Shaping a nanobody against an archaeal tRNA-splicing endonuclease

This site on the tRNA-splicing endonuclease of Pyrobaculum islandicum mixes oily side chains with charges of both signs. A binder has to cover the hydrophobic patches without stranding polar groups away from water. The structures and binding effects described here are computed, not measured, and may be mistaken.

Target sequence: MKGVLKGLAVVVEDVEFARKLYKEGFYGRFLGYDKVRREEVDKISAPLILALYEALYLAERGKLKVVSKNGTEVLPEKLIELGREKIKNFDDIYKIYKYFRDLGYVVKSGLKFGALFSVYERGPGIDHAPMVVVFLEPDRGISATDITRGGRLSHSVKKTFTLATVSKQTGEVVLLGFSWAKL

Starting nanobody: DVQLVESGGGLVQAGGSLRLSCAASGFSIEDFLMYWGRQAPGKGREWVSMIYSEGDDTAYASSVKGRFTISRDNAKNTLYLQMNNLKPEDTALYYCAKMDMLPMDFRTSWGQGTQVTVSS

A model of the two together, with the target as the first chain:
């Protein structure tokens, strides 16, 4: 089953395939809907819009065939090239995305919180609160402002604030977790 | 910065036609996925039609396919929805939306909407 590359996103128009992807991992966002509970999915007949990193992840695992508007297959390598061209720190951010997805987490946008990702064990609307993940560029120090901003995010929504980066020395994802504590 | 202003709604008899307009400012509509959505009284929002890039990249909800046509005028930076053979179930607040497909995220910008009421 396929999705069509449109700019930096992949559009899945087949209704049954769109529903399957969303039920399996809360991939993407249905056009015209902000949040859809898993039990509501069978009532939705809308395209599913996948972010580039979601489409790349699914394509690399054989769960999605990405095509151009002309029907020509777009291989994962071409999606990576597009990502590197258009997204600062694409490789590191995608490593962080894969890290959480490969562990079985649901990974959604963190934009609502001014962050990179919102990470759920089961999914939005199921978990009480996500882990909020903020990208730290490699070799950039952690400032007091970073800690304060993370603390405020954690406090307002009662969830873990996490700084994520990729070590230049090992190539591994490195996480530093913070929780709001009242003393 | 981003503004979307819908117009062209109103009261129409079943079988009639309306053309909705969405004037955009703060961005070029040709560079984004643009879509029309609607919300009927007491109902959730649903998508109606989308357009991306040039006018050959359109799609429609099954309930409106063959009756509605999405289009745009890039020189006027305006999105249109031509609605023909209107039915009472088409009664809704119609809104224009910009889907920001920037790296790593989606962000939707909405207009206020324009009311379409179809009498039987």
């Amino acid at each position: 089953m396929k999705g069509v590359l449109k700019g930096l996103a992949v559009v899945v128009e087949d209704v049954e395939f769109a529903r399957k992807l969303y039920k399996e991992g809360f991939y993407g966002r249905f056009l015209g809907y902000d949040k859809v509970r898993r039990e509501e999915v069978d009532k939705i007949s809308a395209p599913l819009i996948l972010a580039l990193y979601e489409a790349l992840y699914l394509a690399e695992r054989g769960k999605l065939k990405v095509v151009s508007k002309n029907g020509t297959e777009v291989l994962p390598e071409k999606l990576i090239e597009l990502g590197r061209e258009k997204i600062k720190n694409f490789d590191d951010i995608y490593k962080i995305y894969k890290y959480f997805r490969d562990l079985g987490y649901v990974v959604k946008s963190g934009l609502k919180f001014g962050a990179l990702f919102s990470v759920y064990e089961r999914g939005p609307g199921i978990d009480h609160a996500p882990m909020v993940v903020v990208f730290l560029e490699p070799d950039r120090g952690i400032s007091a402002t970073d800690i304060t901003r993370g603390g405020r995010l954690s406090h307002s929504v009662k969830k873990t604030f996490t700084l994520a980066t990729v070590s230049k020395q090992t190539g591994e994802v490195v996480l530093l977790g913070f929780s709001w504590a009242k003393l | 910065d981003v503004q979307l202003v819908e117009s062209g709604g109103g009261l129409v008899q079943a079988g009639g036609s309306l053309r909705l307009s969405c004037a955009a400012s703060g961005f070029s509509i040709e560079d984004f996925l643009m879509y029309w959505g609607r919300q009927a009284p007491g109902k959730g929002r649903e998508w109606v039609s989308m357009i991306y890039s040039e006018g050959d990249d359109t799609a429609y909800a099954s309930s409106v396919k063959g009756r509605f046509t999405i289009s745009r005028d890039n020189a006027k930076n305006t999105l249109y929805l031509q609605m023909n053979n209107l039915k009472p179930e088409d009664t809704a607040l119609y809104y224009c939306a910009k889907m920001d497909m920037l790296p790593m995220d989606f962000r939707t910008s909405w207009g206020q909407g324009t009311q379409v009421t179809v009498s039987s």

Residues are numbered sequentially along each chain, not by an antibody scheme. Each candidate alters the parent sequence, meaning the best nanobody so far, in its binding loops CDR1, CDR2 or CDR3.

What happens with A to Y at position 59, where the CDR2 alanine only grazes target E13?

Result: Predicted binding is weaker. The tyrosine lies against E13 and hydrogen-bonds to it, but binder D105 loses target L111. These contacts do not clearly explain the decline.

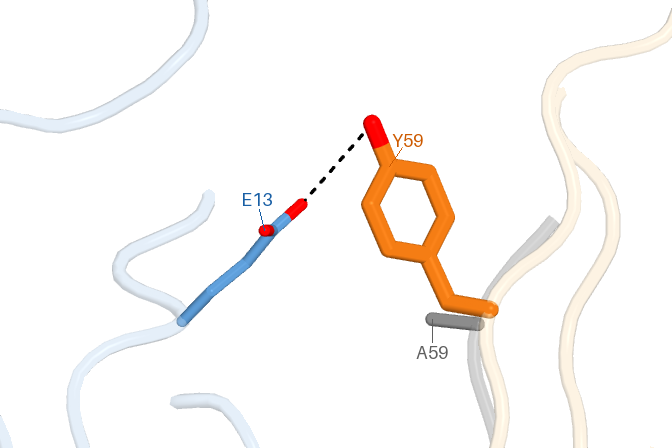
A to Y at position 59 beside target E13, with the old side chain gray, the new one orange and target residues blue. Dashes in these pictures mark polar contacts in a single prediction; the text counts only contacts that most of the models share.

In CDR1, Y35 rests on target L31 and G32. What does Y to S at position 35 do?

Result: The substitution is expected to hurt. Serine makes no lasting contact, probably because it is too short to reach this target loop.

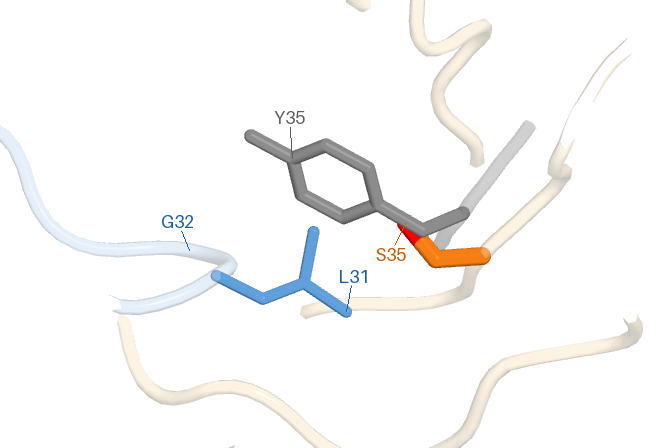
Y to S at position 35, with target L31 and G32.

How about E to R at position 30 with D to G at position 105? The CDR1 glutamate has no stable target partner, while the CDR3 aspartate hydrogen-bonds to target S109 and touches L111.

Result: Predicted binding is slightly stronger, and both substitutions enter the parent sequence. R30 also lacks a partner, and G105 only brushes target Y53 and S109, but the backbone of binder M104 now bonds to S109. Glycine may let the loop settle differently, though neither substitution is tested alone.

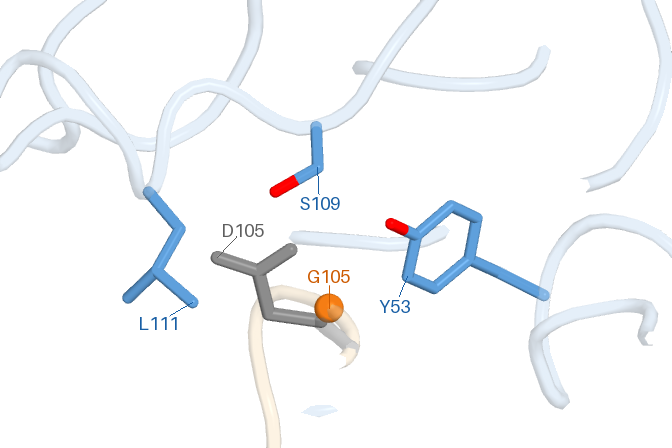
D to G at position 105, with target Y53, S109 and L111.

In CDR3, M104 now touches target L116 and makes backbone hydrogen bonds to Y53 and S109. What follows from M to F at position 104?

Result: Predicted binding is about the same, so methionine stays. Phenylalanine contacts target I93 and L116 and keeps the S109 bond, though not the Y53 bond. The patch seems to accept either hydrophobic shape.

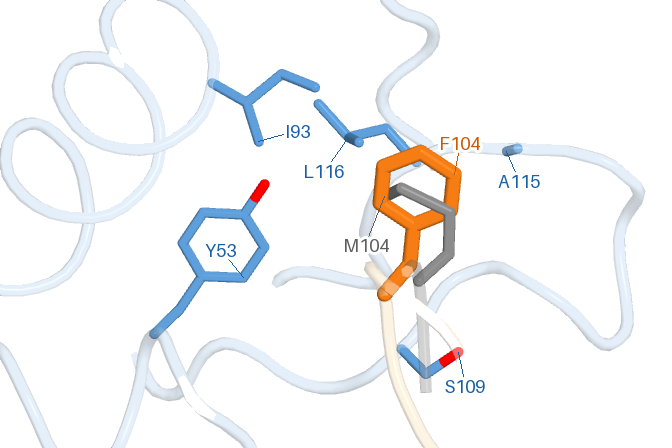
M to F at position 104, with target Y53, I93, S109 and L116.

What if Y to H at position 35, over target L31 and G32, accompanies M to W at position 104, beside target Y53, S109 and L116?

Result: Little change in binding is expected, and the parent sequence stands. Histidine still covers L31, while tryptophan meets target L111 and retains the backbone bond to S109. Set against serine, histidine suggests that a ring at 35 is useful, although the paired effects could offset each other.

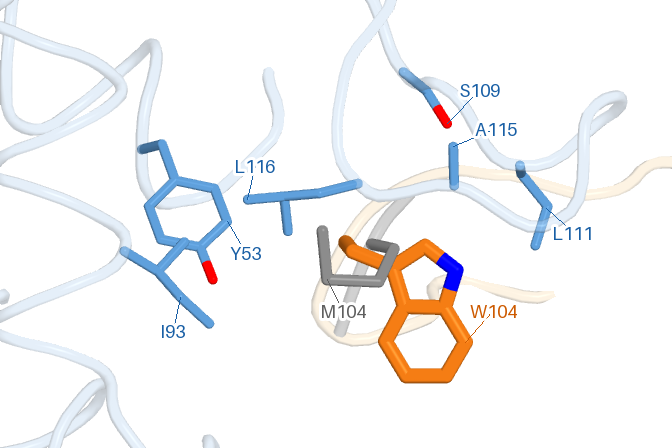
M to W at position 104, with target Y53, S109, L111 and L116.

P103 in CDR3 leans on target I87. How does P to M at position 103 fare?

Result: This candidate is expected to be a weaker binder, even though methionine reaches both I87 and target I93. Proline restricts the backbone, and that restraint may matter more than extra hydrophobic contact.

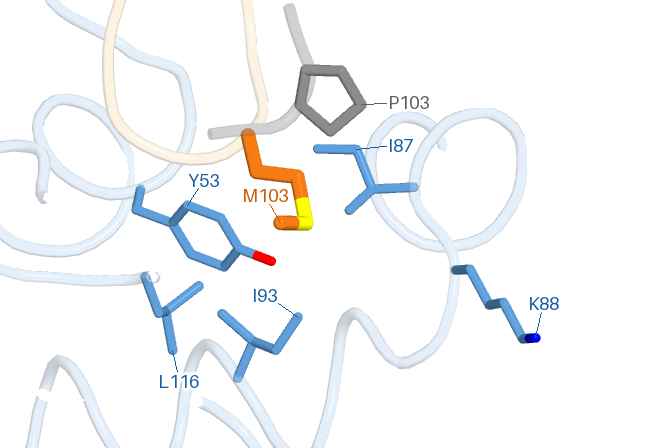
P to M at position 103, with target I87 and I93.

What about Y to F at position 52 with R to L at position 107? The CDR2 tyrosine touches target K6 and V11 and hydrogen-bonds to E13, while the CDR3 arginine skims target R29 and L111.

Result: Predicted binding is far weaker. Phenylalanine keeps K6 and V11 but has no hydroxyl for E13, and leucine finds no steady partner. Salt bridges from binder R45 to target D34 and binder D57 to target K6 also disappear. These polar losses may be responsible, but the blame cannot be divided between the substitutions.

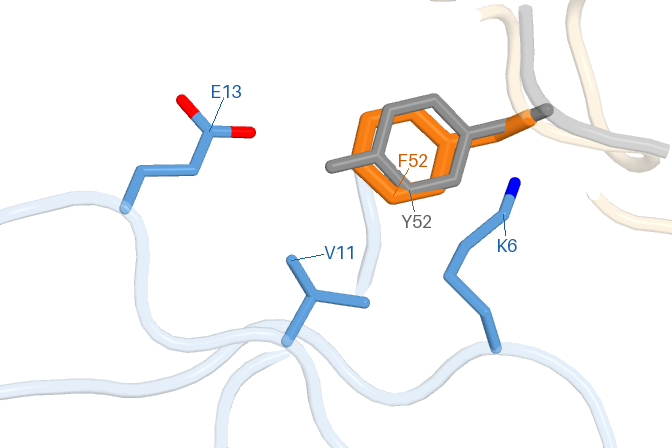
Y to F at position 52, with target K6, V11 and E13.

M99 in CDR3 sits against target L31 and I49. What comes of M to L at position 99?

Result: The substitution is predicted to strengthen binding and joins the parent sequence. Leucine only lightly touches target R29, L31 and I49, but binder M101 gains target K6 and G7, and binder Y52 trades its E13 bond for one to the G7 backbone. The shorter, branched side chain may let its neighbors seat better.

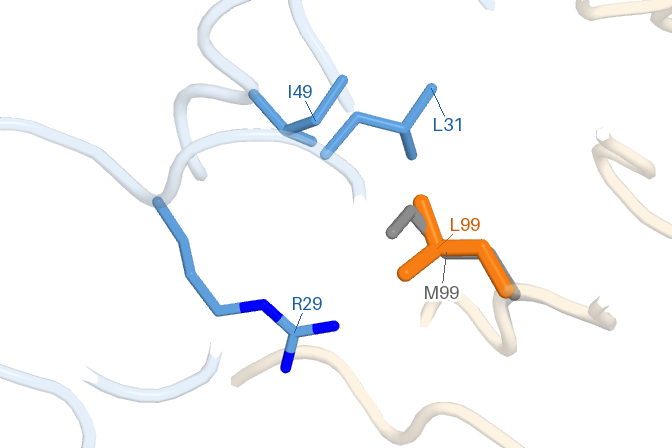
M to L at position 99, with target R29, L31 and I49.

What does T to D at position 108 do, given that this CDR3 threonine hydrogen-bonds to target R29?

Result: It is expected to help, and it is carried forward. Aspartate forms a salt bridge with R29, an attraction that probably outweighs repulsion from nearby target D34.

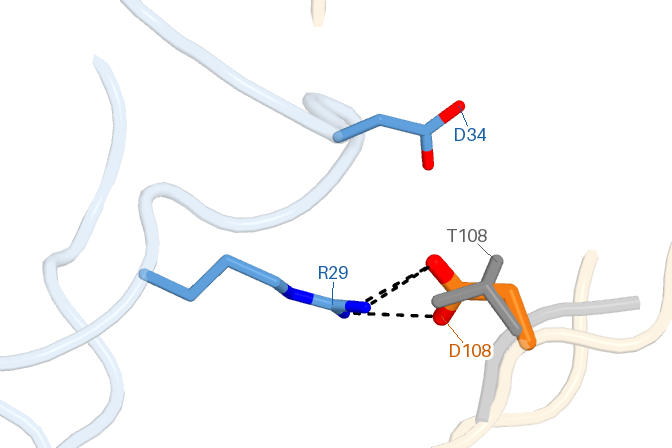
T to D at position 108, with target R29 and D34.

Binder M104 now nestles among target Y53, I93, L116 and F117. How does M to F at position 104 behave in this setting?

Result: Predicted binding is again essentially unchanged, and methionine remains. The ring contacts target I87, I93 and L116, and the backbone bonds to Y53 and S109 persist, apparently an even exchange.

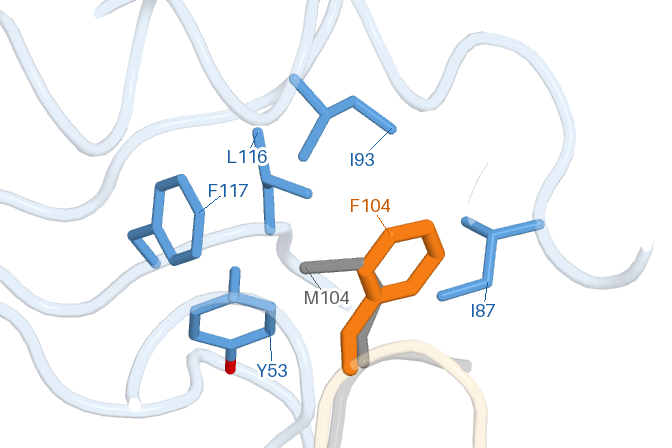
M to F at position 104, with target Y53, I87, I93, L116 and F117.

And P to L at position 103, where proline still meets target I87?

Result: This candidate is expected to be a much weaker binder. Leucine keeps I87, but binder L33 and W47 lose target L31, and binder D57 loses its salt bridge to target K6. Removing proline may reshape CDR3 and shift the whole nanobody.

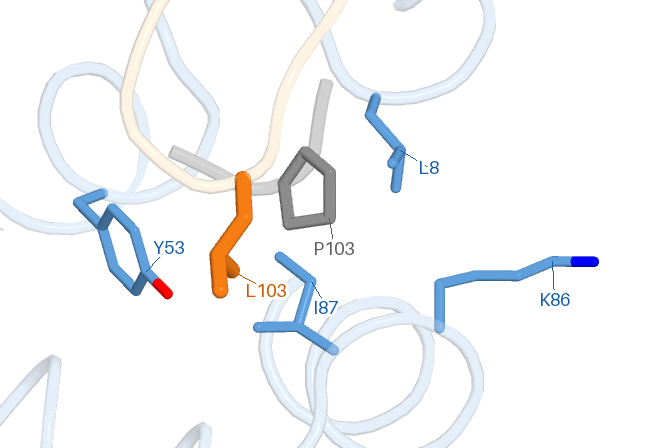
P to L at position 103, with target L8, Y53, K86 and I87.

What if M to Y at position 104 comes with F to L at position 106? The methionine occupies the target patch around I93 and L116, and the phenylalanine, also in CDR3, covers target A9, I49, L50 and A51.

Result: The pair is predicted to weaken binding greatly. Tyrosine holds only L116, without the backbone bonds to target Y53 and S109. Leucine gains a backbone bond to target R29 but otherwise keeps only I49. Poorer coverage of both patches is a likely cause.

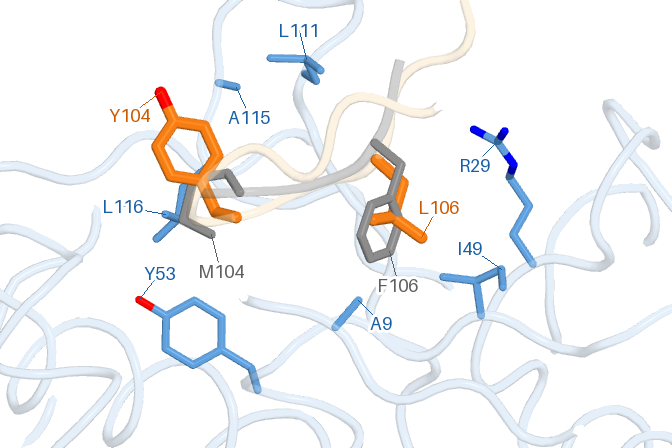
M to Y at position 104 and F to L at position 106, with target A9, R29, I49, Y53 and L116.

In CDR3, M101 runs along target K6, G7, L8 and A9. What happens with M to F at position 101, plus M to F at position 104 on the target's I93 and L116 patch?

Result: Predicted binding is weaker. F101 touches just K6 and A9, while F104 keeps I93, L116 and the bond to target S109. Since F104 alone changes little, position 101 is the likelier cause, perhaps because a rigid ring follows this surface less closely.

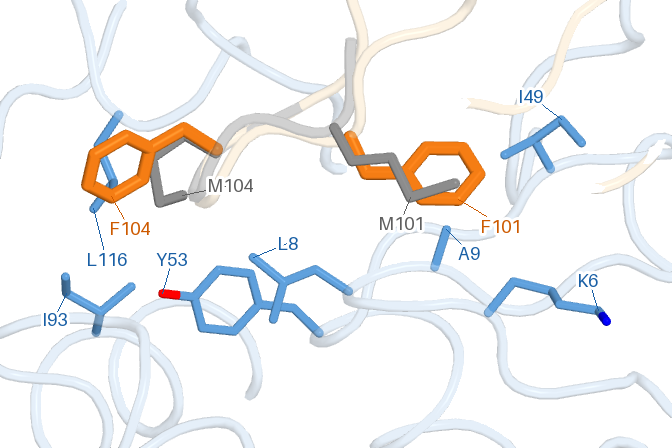
M to F at positions 101 and 104, with target K6, L8, A9, I93 and L116.

How about D to W at position 57 with P to H at position 103? The CDR2 aspartate pairs with target K6 near the like-charged E13, and the proline rests on target I87.

Result: Together they are expected to hurt. Tryptophan spreads over target V4, K6, V11 and E13 and hydrogen-bonds to E13, while histidine keeps I87 and bonds to the backbone of target K86. Losing the salt bridge, the proline or both may outweigh these gains.

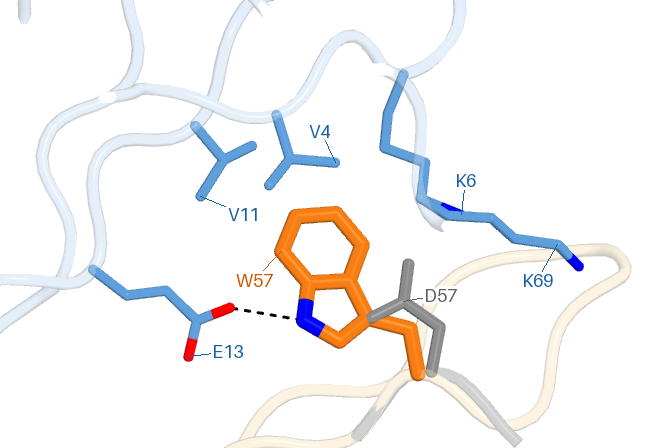
D to W at position 57, with target V4, K6, V11 and E13.

What follows from L to Y at position 99, against target L31, with M to V at position 104, among target Y53, I93, L116 and F117?

Result: Predicted binding is much weaker. Tyrosine touches L31 and target I49, while valine loses I93, F117 and the backbone bond to Y53. Excess bulk at 99, short reach at 104 or both could be responsible.

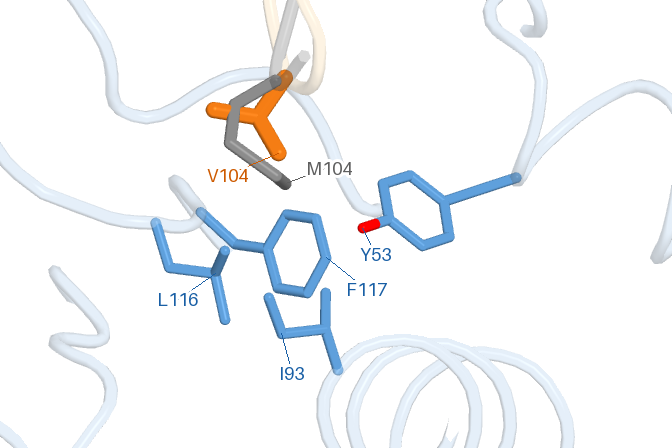
M to V at position 104, with target Y53, I93, L116 and F117.

The best candidate overall combines E to R at position 30, M to L at position 99, D to G at position 105 and T to D at position 108. It is expected to be a far stronger binder than the start, and its interface is modelled with confidence.

Final sequence: DVQLVESGGGLVQAGGSLRLSCAASGFSIRDFLMYWGRQAPGKGREWVSMIYSEGDDTAYASSVKGRFTISRDNAKNTLYLQMNNLKPEDTALYYCAKLDMLPMGFRDSWGQGTQVTVSS

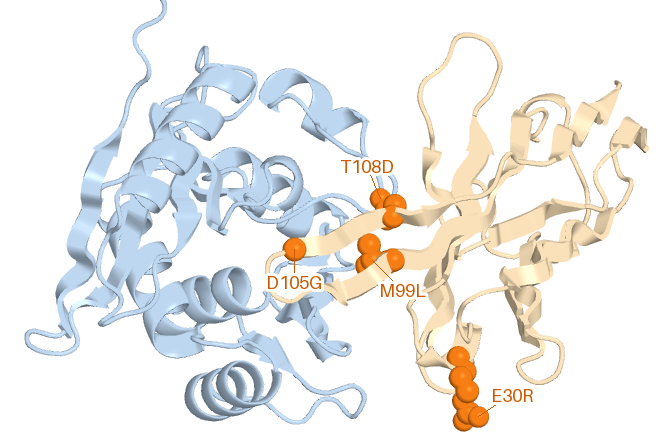
The final complex, with the target pale blue, the binder pale orange and side chains that differ from the start as orange spheres.

For this target, the predictions favor a largely hydrophobic CDR3: leucine at 99, flexible methionine at 101 along target K6 to A9, proline at 103, and methionine or phenylalanine at 104 with its backbone bonded to target S109. Phenylalanine at 106 and glycine at 105 look worth keeping, though each is tested only in a pair. Around target L31, the models favor a ring at binder position 35, supported by binder W47 and M50.

Among polar contacts, they favor aspartate at 108 facing target R29 and, less certainly, aspartate at 57 and tyrosine at 52 near target K6. They argue against replacing proline 103, shrinking position 35 to serine, or placing tyrosine at 59, and probably against rings at 99 and 101. Extra contacts at a substituted position do not by themselves mean stronger predicted binding.